# Mutating a minibinder against an Lrp-family regulator

The target was a DNA-binding transcriptional regulator of the Lrp family from Actinomycetes.

Target sequence: MEALDAIDRLILTELQRNGRLTNQELADRVGLSPSPCLRRVRRLEDAGVISGYRAVVSPKAVDLEITAFVRLRLASHEGATVDAVEERLRAIPSIVEAHLLAGDWDYLVRIVTPTFEAYERLLREHLRAIPSLSSIDTTFAFGVTKPLSPLPVDGGGASHGR

Starting binder: SSAAERIIESRPRLKKLFEKLRSNGFTAEEAIFAVLSILAKQFDEAFSEGEDDLQERLDRFLDKLEKEEEFSDKEFAKSIVEFIEKN

Predicted structure:
């Protein structure tokens, strides 16, 4: 994949701030006419640099009142076991993200449920069914200080600061 | 937080604990933190021990907590943290 140039990075910045910009609006913001702007966006999409577009939904607005960050520990790290665990984690709708960790814990997951009773049921009916899952460490989140935010793609921290 | 307060309100025994913490000098935020920390500990321990009835485990913990000697206002927060860690 070709390296991102400055205009590509500006496109990514603007679209991360507002994914519903029209091509004309985006072109104006990045200093291009509409046709070359559209070609760059399509190239970024085809290359997987833009991996998708999604509505950002407030959990409270859809009655998902409980957010928990949960660390998971497996008893076995055999490849087939790990594959089965990850398949199960991907299939549970209340797990909205999952990350493989370095260290004493194997995964960090974010779980959203409507109630504590729903969280308890998820543990009992879904997490306990996951093979080799031996222990968990639950931390309930009280609020969102900073939501998932745009990636800093415009040269932050690279060799450009001279 | 209003979400945490609604959750506590929906569970009579947790509401009683919240009110006891408030009457013993906890701010609303401190009381919410203590109650949710108790819940988190019970979820994690029930999972690790293979228990099927989390509500029963929570009730047993609350029974133990209710049997503790009356805590002084001066050290109530410290006493609750120590009780959670011991149990």
């Amino acid at each position: 994949m070709e390296a991102l140039d400055a205009i590509d990075r500006l496109i990514l910045t603007e679209l991360q701030r507002n994914g519903r910009l029209t091509n004309q609006e985006l072109a104006d913001r990045v200093g291009l006419s509409p046709s070359p702007c559209l070609r760059r966006v399509r190239r970024l999409e085809d290359a997987g640099v833009i991996s998708g577009y999604r509505a950002v939904v407030s959990p409270k607005a859809v009655d998902l009142e409980i957010t928990a960050f949960v660390r998971l520990r497996l008893a076995s790290h055999e490849g087939a076991t790990v594959d089965a665990v990850e398949e199960r984690l991907r299939a549970i709708p209340s797990i909205v993200e999952a990350h493989l960790l370095a260290g004493d814990w194997d995964y960090l997951v974010r779980i959203v449920t409507p109630t504590f009773e729903a969280y308890e049921r998820l543990l009992r009916e879904h997490l306990r069914a996951i093979p080799s899952l031996s222990s968990i460490d639950t931390t309930f989140a009280f609020g969102v200080t900073k939501p998932l935010s745009p990636l800093p793609v415009d040269g932050g921290g690279a060799s450009h600061g001279r | 937080s209003s979400a945490a307060e609604r959750i506590i309100e929906s569970r009579p025994r947790l509401k009683k604990l919240f009110e006891k913490l408030r009457s013993n000098g906890f701010t609303a935020e401190e009381a919410i933190f203590a109650v949710l920390s108790i819940l988190a500990k019970q979820f994690d321990e029930a999972f690790s021990e293979g228990e099927d009835d989390l509500q029963e485990r929570l009730d047993r913990f609350l029974d133990k907590l209710e049997k503790e000697e009356e805590f002084s206002d001066k050290e109530f927060a410290k006493s609750i943290v120590e009780f959670i860690e011991k149990n």

All structures and binding effects described here were predicted by computation rather than measured.

## Design 1: F33I, F47Q, L54Y

With F33I, F47Q and L54Y, the binder was predicted to bind more weakly than the start, which remained the running best. In binder helix 3, Phe33 had rested on target Phe142, and Phe47 had nestled among target residues including Leu127, Leu133 and Ile136. Leu54, in helix 4, had touched target Glu120. The mutant could not be placed reliably. Polar glutamine plausibly suited the greasy patch poorly, but its effect was not isolated.

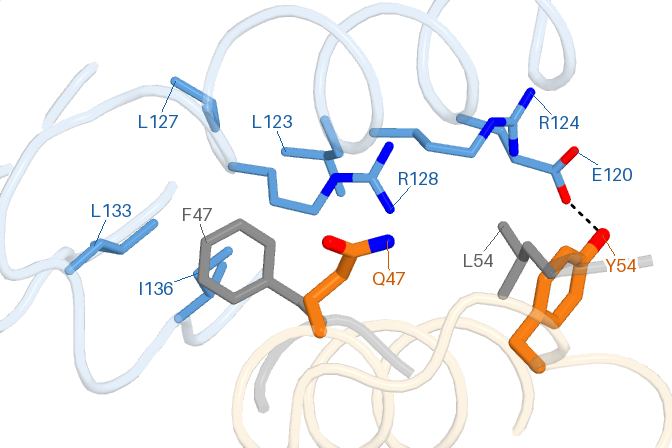
F47Q and L54Y, with old side chains gray, new ones orange, and target residues including Glu120, Leu127 and Ile136 blue. The close-ups each come from a single predicted structure, whose polar contacts are dashed; the text goes by what most predictions agree on, which may be fewer bonds.

## Design 2: R6M, F33W

Variant R6M, F33W was predicted to preserve affinity and was not kept. Methionine in binder helix 1 gave up Arg6's salt bridge to target Glu65, while Trp33 still met target Phe142. Either both mutations mattered little or their effects cancelled.

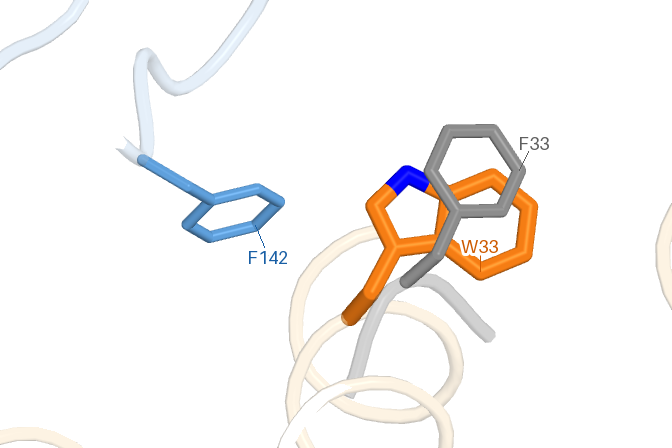
F33W beside target Phe142.

## Design 3: A3K, R6W, F43K

Swapping in A3K, R6W and F43K gave a weaker predicted binder, which was discarded. Binder Ala3 and Arg6 had contacted target Glu65, and Phe43 in helix 3 had lain against target Tyr119, Glu120, Leu123 and Phe140. No dependable complex emerged. Burying a charged lysine in that largely hydrophobic site may have been costly, though the other mutations could have contributed.

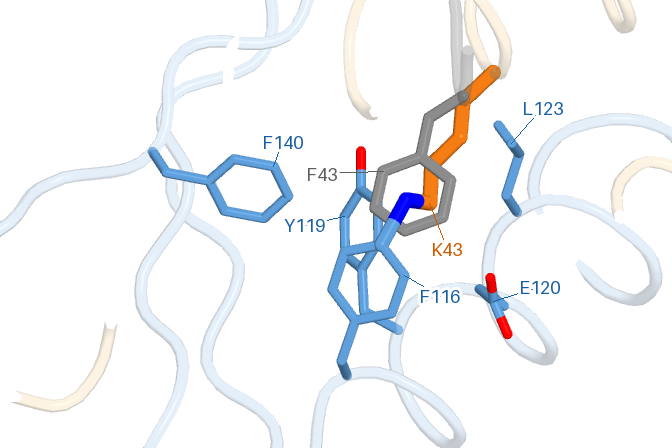
F43K among target Phe116, Tyr119, Glu120, Leu123 and Phe140.

## Design 4: I7L, L36Y, D44H

The verdict on I7L, L36Y and D44H was reduced predicted binding, so the start stayed. Binder Ile7 had touched target Ile66 and Phe116, and binder Leu36 target Phe116 and Phe142. Asp44, in helix 3, had hydrogen-bonded to the backbone and side chain of target Thr138. Histidine may have failed to reproduce those bonds, but the mutant's placement was too uncertain to tell.

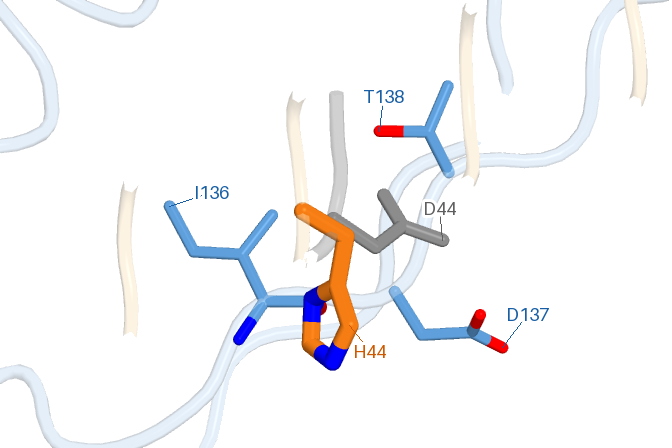
D44H beside target Ile136, Asp137 and Thr138.

## Design 5: F33L

Evaluated alone, F33L was predicted to bind about as strongly as the running best and was not retained. Leucine maintained the contact with target Phe142, suggesting that this position did not need an aromatic ring.

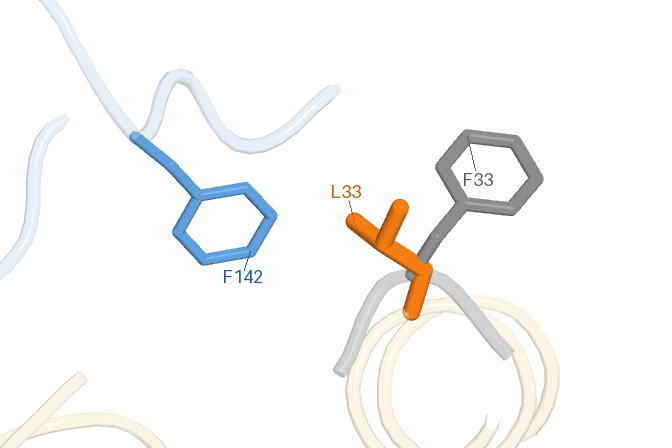
F33L next to target Phe142.

## Design 6: S48E

Variant S48E was computed to enhance affinity and became the running best. Ser48, in binder helix 3, had only grazed the target strand from Ser134 to Ile136. Glutamate settled against target Ser135, so its longer reach may explain the gain. Elsewhere, binder Phe47 left Ser135, binder Phe43 reached target Phe116, and binder Ala3 touched target Ile66 and made a backbone hydrogen bond to target Glu65.

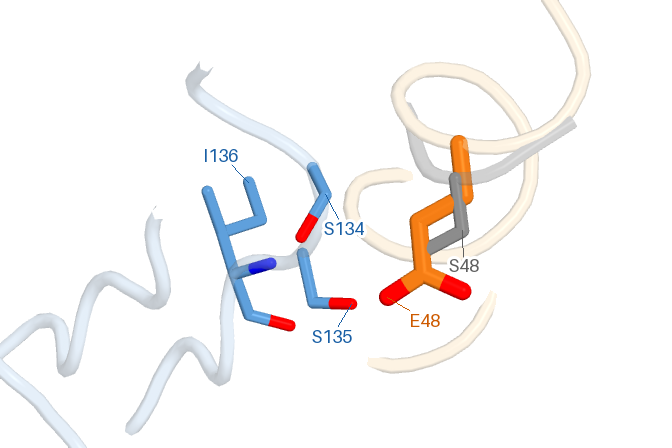
S48E alongside target Ser134, Ser135 and Ile136.

## Design 7: I7Q, E29R, L39I, E82D

Introducing I7Q, E29R, L39I and E82D produced a stronger predicted binder, and all were carried forward. Binder Ile7 had by then touched only target Phe116, whereas glutamine also reached Ile66 and Thr115. In helix 3, positions without a stable contact became engaged: Arg29 with target Phe142, and Ile39 with target Phe116 and Phe140. Position 82, in helix 5, stayed off the interface.

Binder Glu48 also gained a hydrogen bond to the backbone of target Ile136, while the recently added contacts of binder Ala3 and Phe43 lapsed. Broader coverage of the target's aromatic rings may have helped, but no single mutation could be credited.

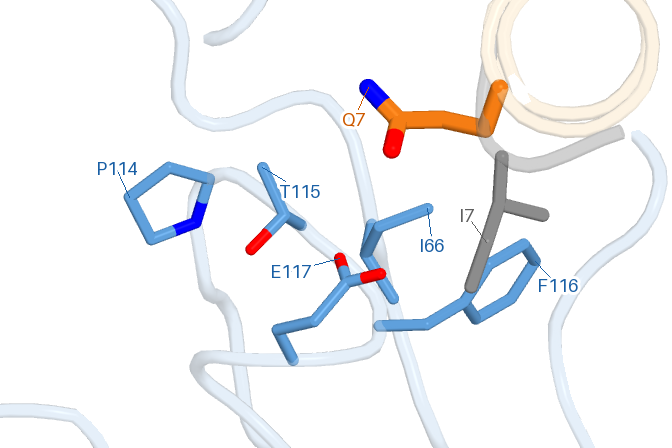
I7Q near target Ile66, Thr115 and Phe116, with the old binder laid onto the new pose.

## Design 8: I32T, F71R

For I32T and F71R, the computed verdict was improved binding, making this the running best. Thr32 in binder helix 3 touched target Phe142, as isoleucine had, and position 71 in helix 4 made no lasting target contact before or after. Binder Arg6 newly met target Lys60, but the contacts did not readily explain the gain.

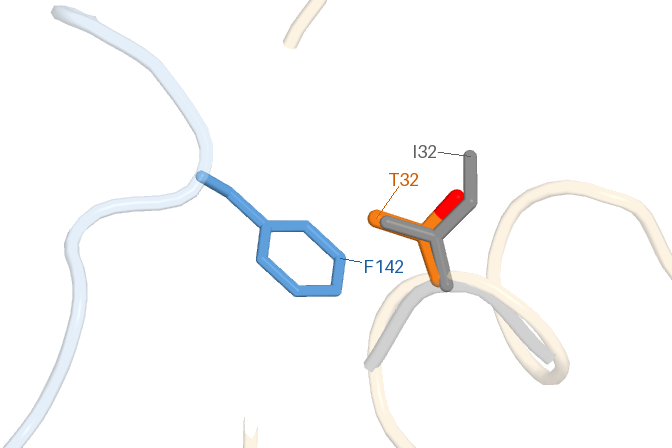
I32T beside target Phe142.

## Design 9: L36F, Q55M, D59N

The binder carrying L36F, Q55M and D59N was predicted to bind more strongly than the running best and replaced it. Binder Phe36 kept leucine's contacts with target Phe140 and Phe142 and exchanged Phe116 for Ile66. In helix 4, Gln55 had merely brushed target Glu117 and Glu120, whereas methionine lay against both and against Phe116. Binder position 59 remained out of contact.

Binder Gln7 also traded packing against target Phe116 for a hydrogen bond to its backbone, while binder Arg11 and Phe43 reached that residue. Fuller burial of this hydrophobic region was a plausible joint effect.

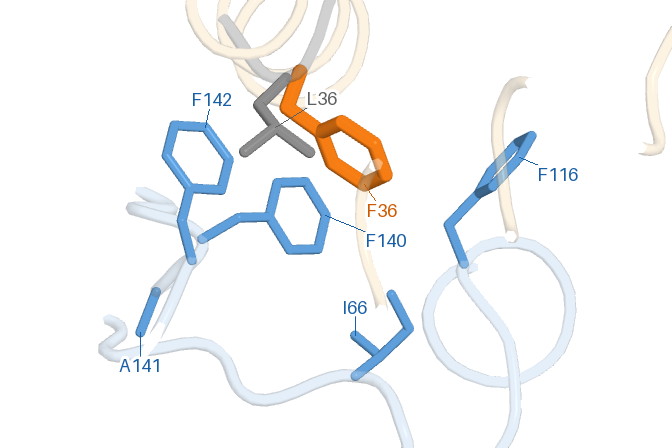
L36F among target Ile66, Phe116, Phe140 and Phe142.

## Design 10: S23A

Variant S23A was modelled as affinity-preserving and was not adopted. Neither serine nor alanine at this site in binder helix 2 engaged the target steadily, consistent with the hydroxyl being dispensable.

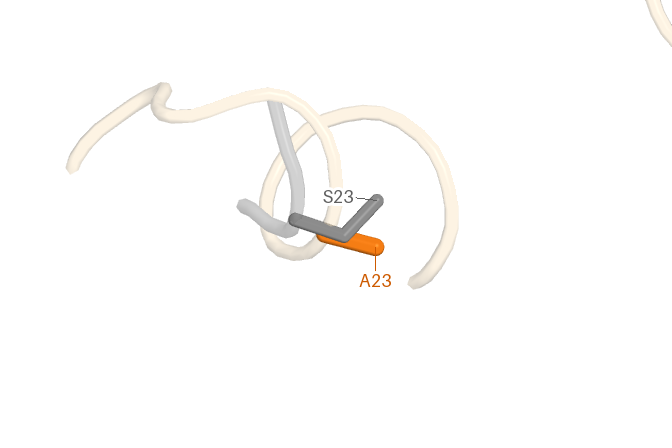
S23A, with no target residue close enough to be drawn.

## Design 11: R6K, L14M, E51N, M55G

With R6K, L14M, E51N and M55G swapped in, the binder ended up far weaker in the prediction and was dropped. Binder Lys6 retained the salt bridge to target Glu65, Met14 in helix 2 the contact with target Phe116, and loop residue Asn51 the backbone hydrogen bond to target Arg128.

Binder Gly55, however, lost target Phe116 and Glu117 and scarcely reached Glu120, and binder Gln7 lost its bond to the Phe116 backbone. Glycine removes side-chain packing and tends to destabilize helices, making M55G the likeliest, though unproven, cause.

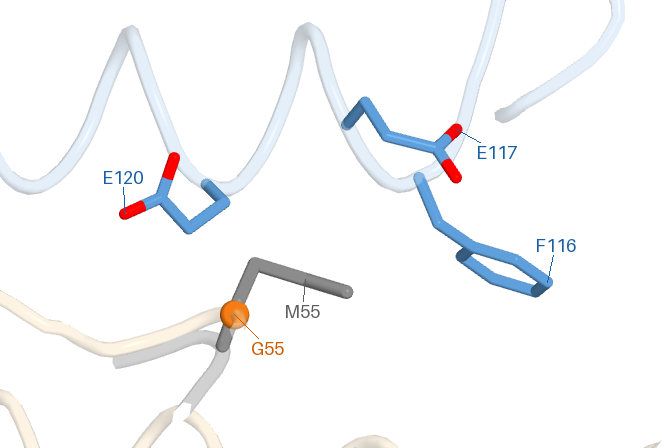
M55G near target Phe116, Glu117 and Glu120.

## Design 12: R6M, D44Y, E48L, L54F

The verdict on R6M, D44Y, E48L and L54F was greatly reduced predicted binding, and the running best stood. Binder Tyr44 touched only target Asp137, forfeiting the hydrogen bonds to Thr138. Binder Leu48 lost glutamate's hydrogen bond to target Ser135, and Met6 lost the bridge to target Glu65. Binder Phe54 added contacts with target Arg124 and Arg128, without rescuing the design. Since R6M had been tolerated in design 2, the lost bonds along the target strand seemed the better explanation.

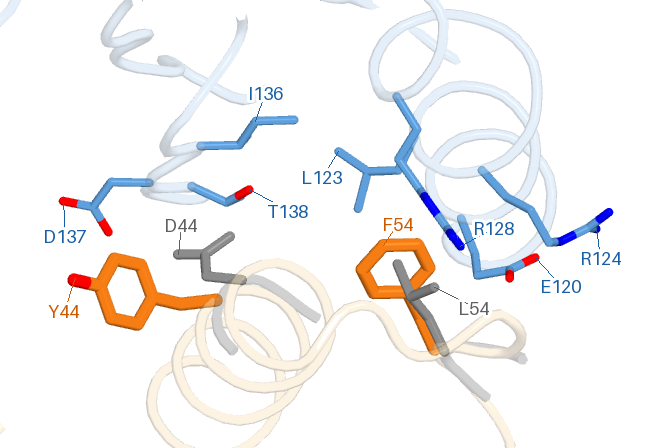
L54F and D44Y with target residues including Glu120, Arg124, Asp137 and Thr138.

## Design 13: Q7I, I39A, L65V, E68G

Evaluated together, Q7I, I39A, L65V and E68G gave weaker predicted binding than the running best and were set aside. Binder Ile7 touched target Glu65 and Ile66, but its side chain could not replace glutamine's hydrogen bonds to the backbone of target Pro114 and Phe116. The smaller Ala39 kept target Phe116 but lost Phe140. Binder positions 65 and 68, in helix 4, stayed outside the interface, though valine and glycine might have loosened that helix. Any of these could have contributed.

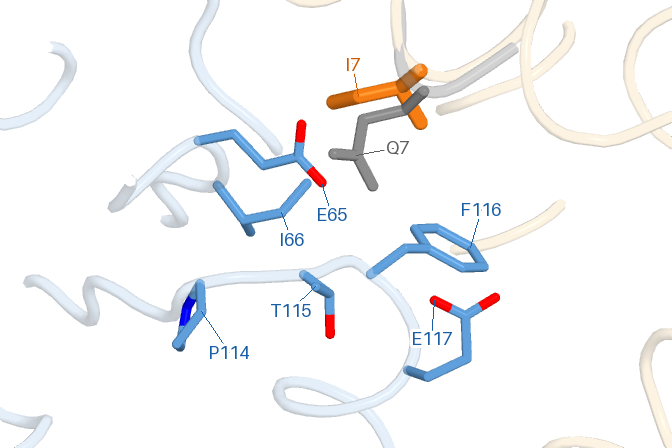
Q7I near target Glu65, Ile66, Pro114 and Phe116.

## Design 14: A40V, F43L

Variant A40V, F43L was predicted to lower affinity and was not kept. Val40 in binder helix 3 met target Thr138 and Phe140, as alanine had. Binder Leu43 retained target Glu120 but lost Phe116, Tyr119 and Leu123, and binder Thr32, Phe36 and Ile39 also shed contacts. Leucine may have underfilled the site, or the bulkier valine may have displaced the helix.

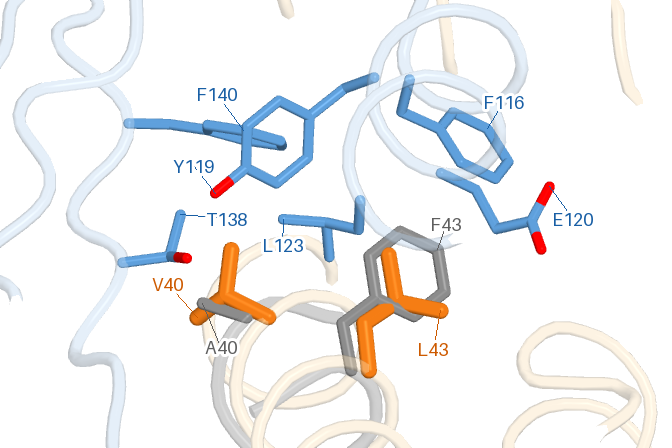
F43L and A40V with target Phe116, Tyr119, Glu120, Leu123, Thr138 and Phe140.

## Design 15: A4P, S37T, I84V

Swapping in A4P, S37T and I84V left predicted binding much like that of the running best, which was retained. Pro4 touched target Phe142 as alanine had, perhaps tolerated because it lay near the start of binder helix 1. Binder positions 37 and 84, in helices 3 and 5, had no persistent target contact in either form.

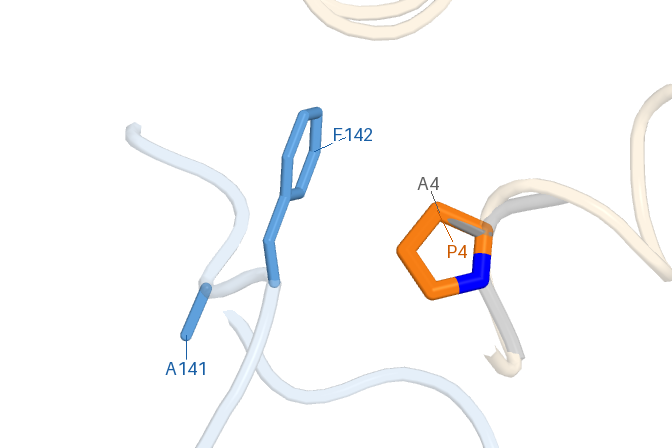
A4P beside target Ala141 and Phe142.

## The overall best design

Design 9 was the overall best, with far stronger predicted binding than the start and a confidently modelled interface. It carried I7Q, E29R, I32T, L36F, L39I, S48E, Q55M, D59N, F71R and E82D.

Final binder: SSAAERQIESRPRLKKLFEKLRSNGFTAREATFAVFSIIAKQFDEAFEEGEDDLMERLNRFLDKLEKEEERSDKEFAKSIVDFIEKN

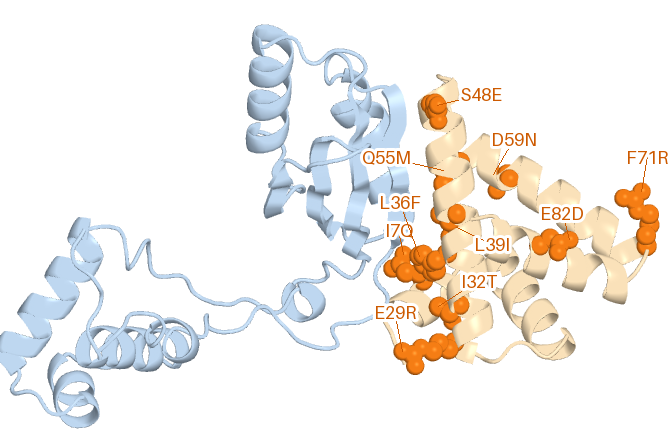
The final complex, with the target pale blue, the binder pale orange, and side chains that differ from the start as orange spheres.

## What the predictions favored

The predictions favored a hydrophobic face on binder helix 3. Phe36, Ile39 and the small Ala40 covered the region around target Phe116, Phe140 and Phe142, while the binder's aromatic Phe43 and Phe47 lay against the target helix bearing Leu123 and Leu127. Binder Leu54 and Met55 extended that face from helix 4.

Around it, they favored polar side chains able to hydrogen-bond: binder Gln7 with the target backbone at Pro114 and Phe116, Asp44 with target Thr138, and Glu48 with target Ser135. Binder position 33 tolerated leucine or tryptophan, and the salt bridge from Arg6 appeared less important.

They disfavored designs that shrank binder positions 39, 43 or 55, put polar or charged residues at 43 or 47, or replaced the hydrogen-bonding side chains at 7, 44 or 48. Because those losses all came from combined mutations, each thing to avoid remained an inference.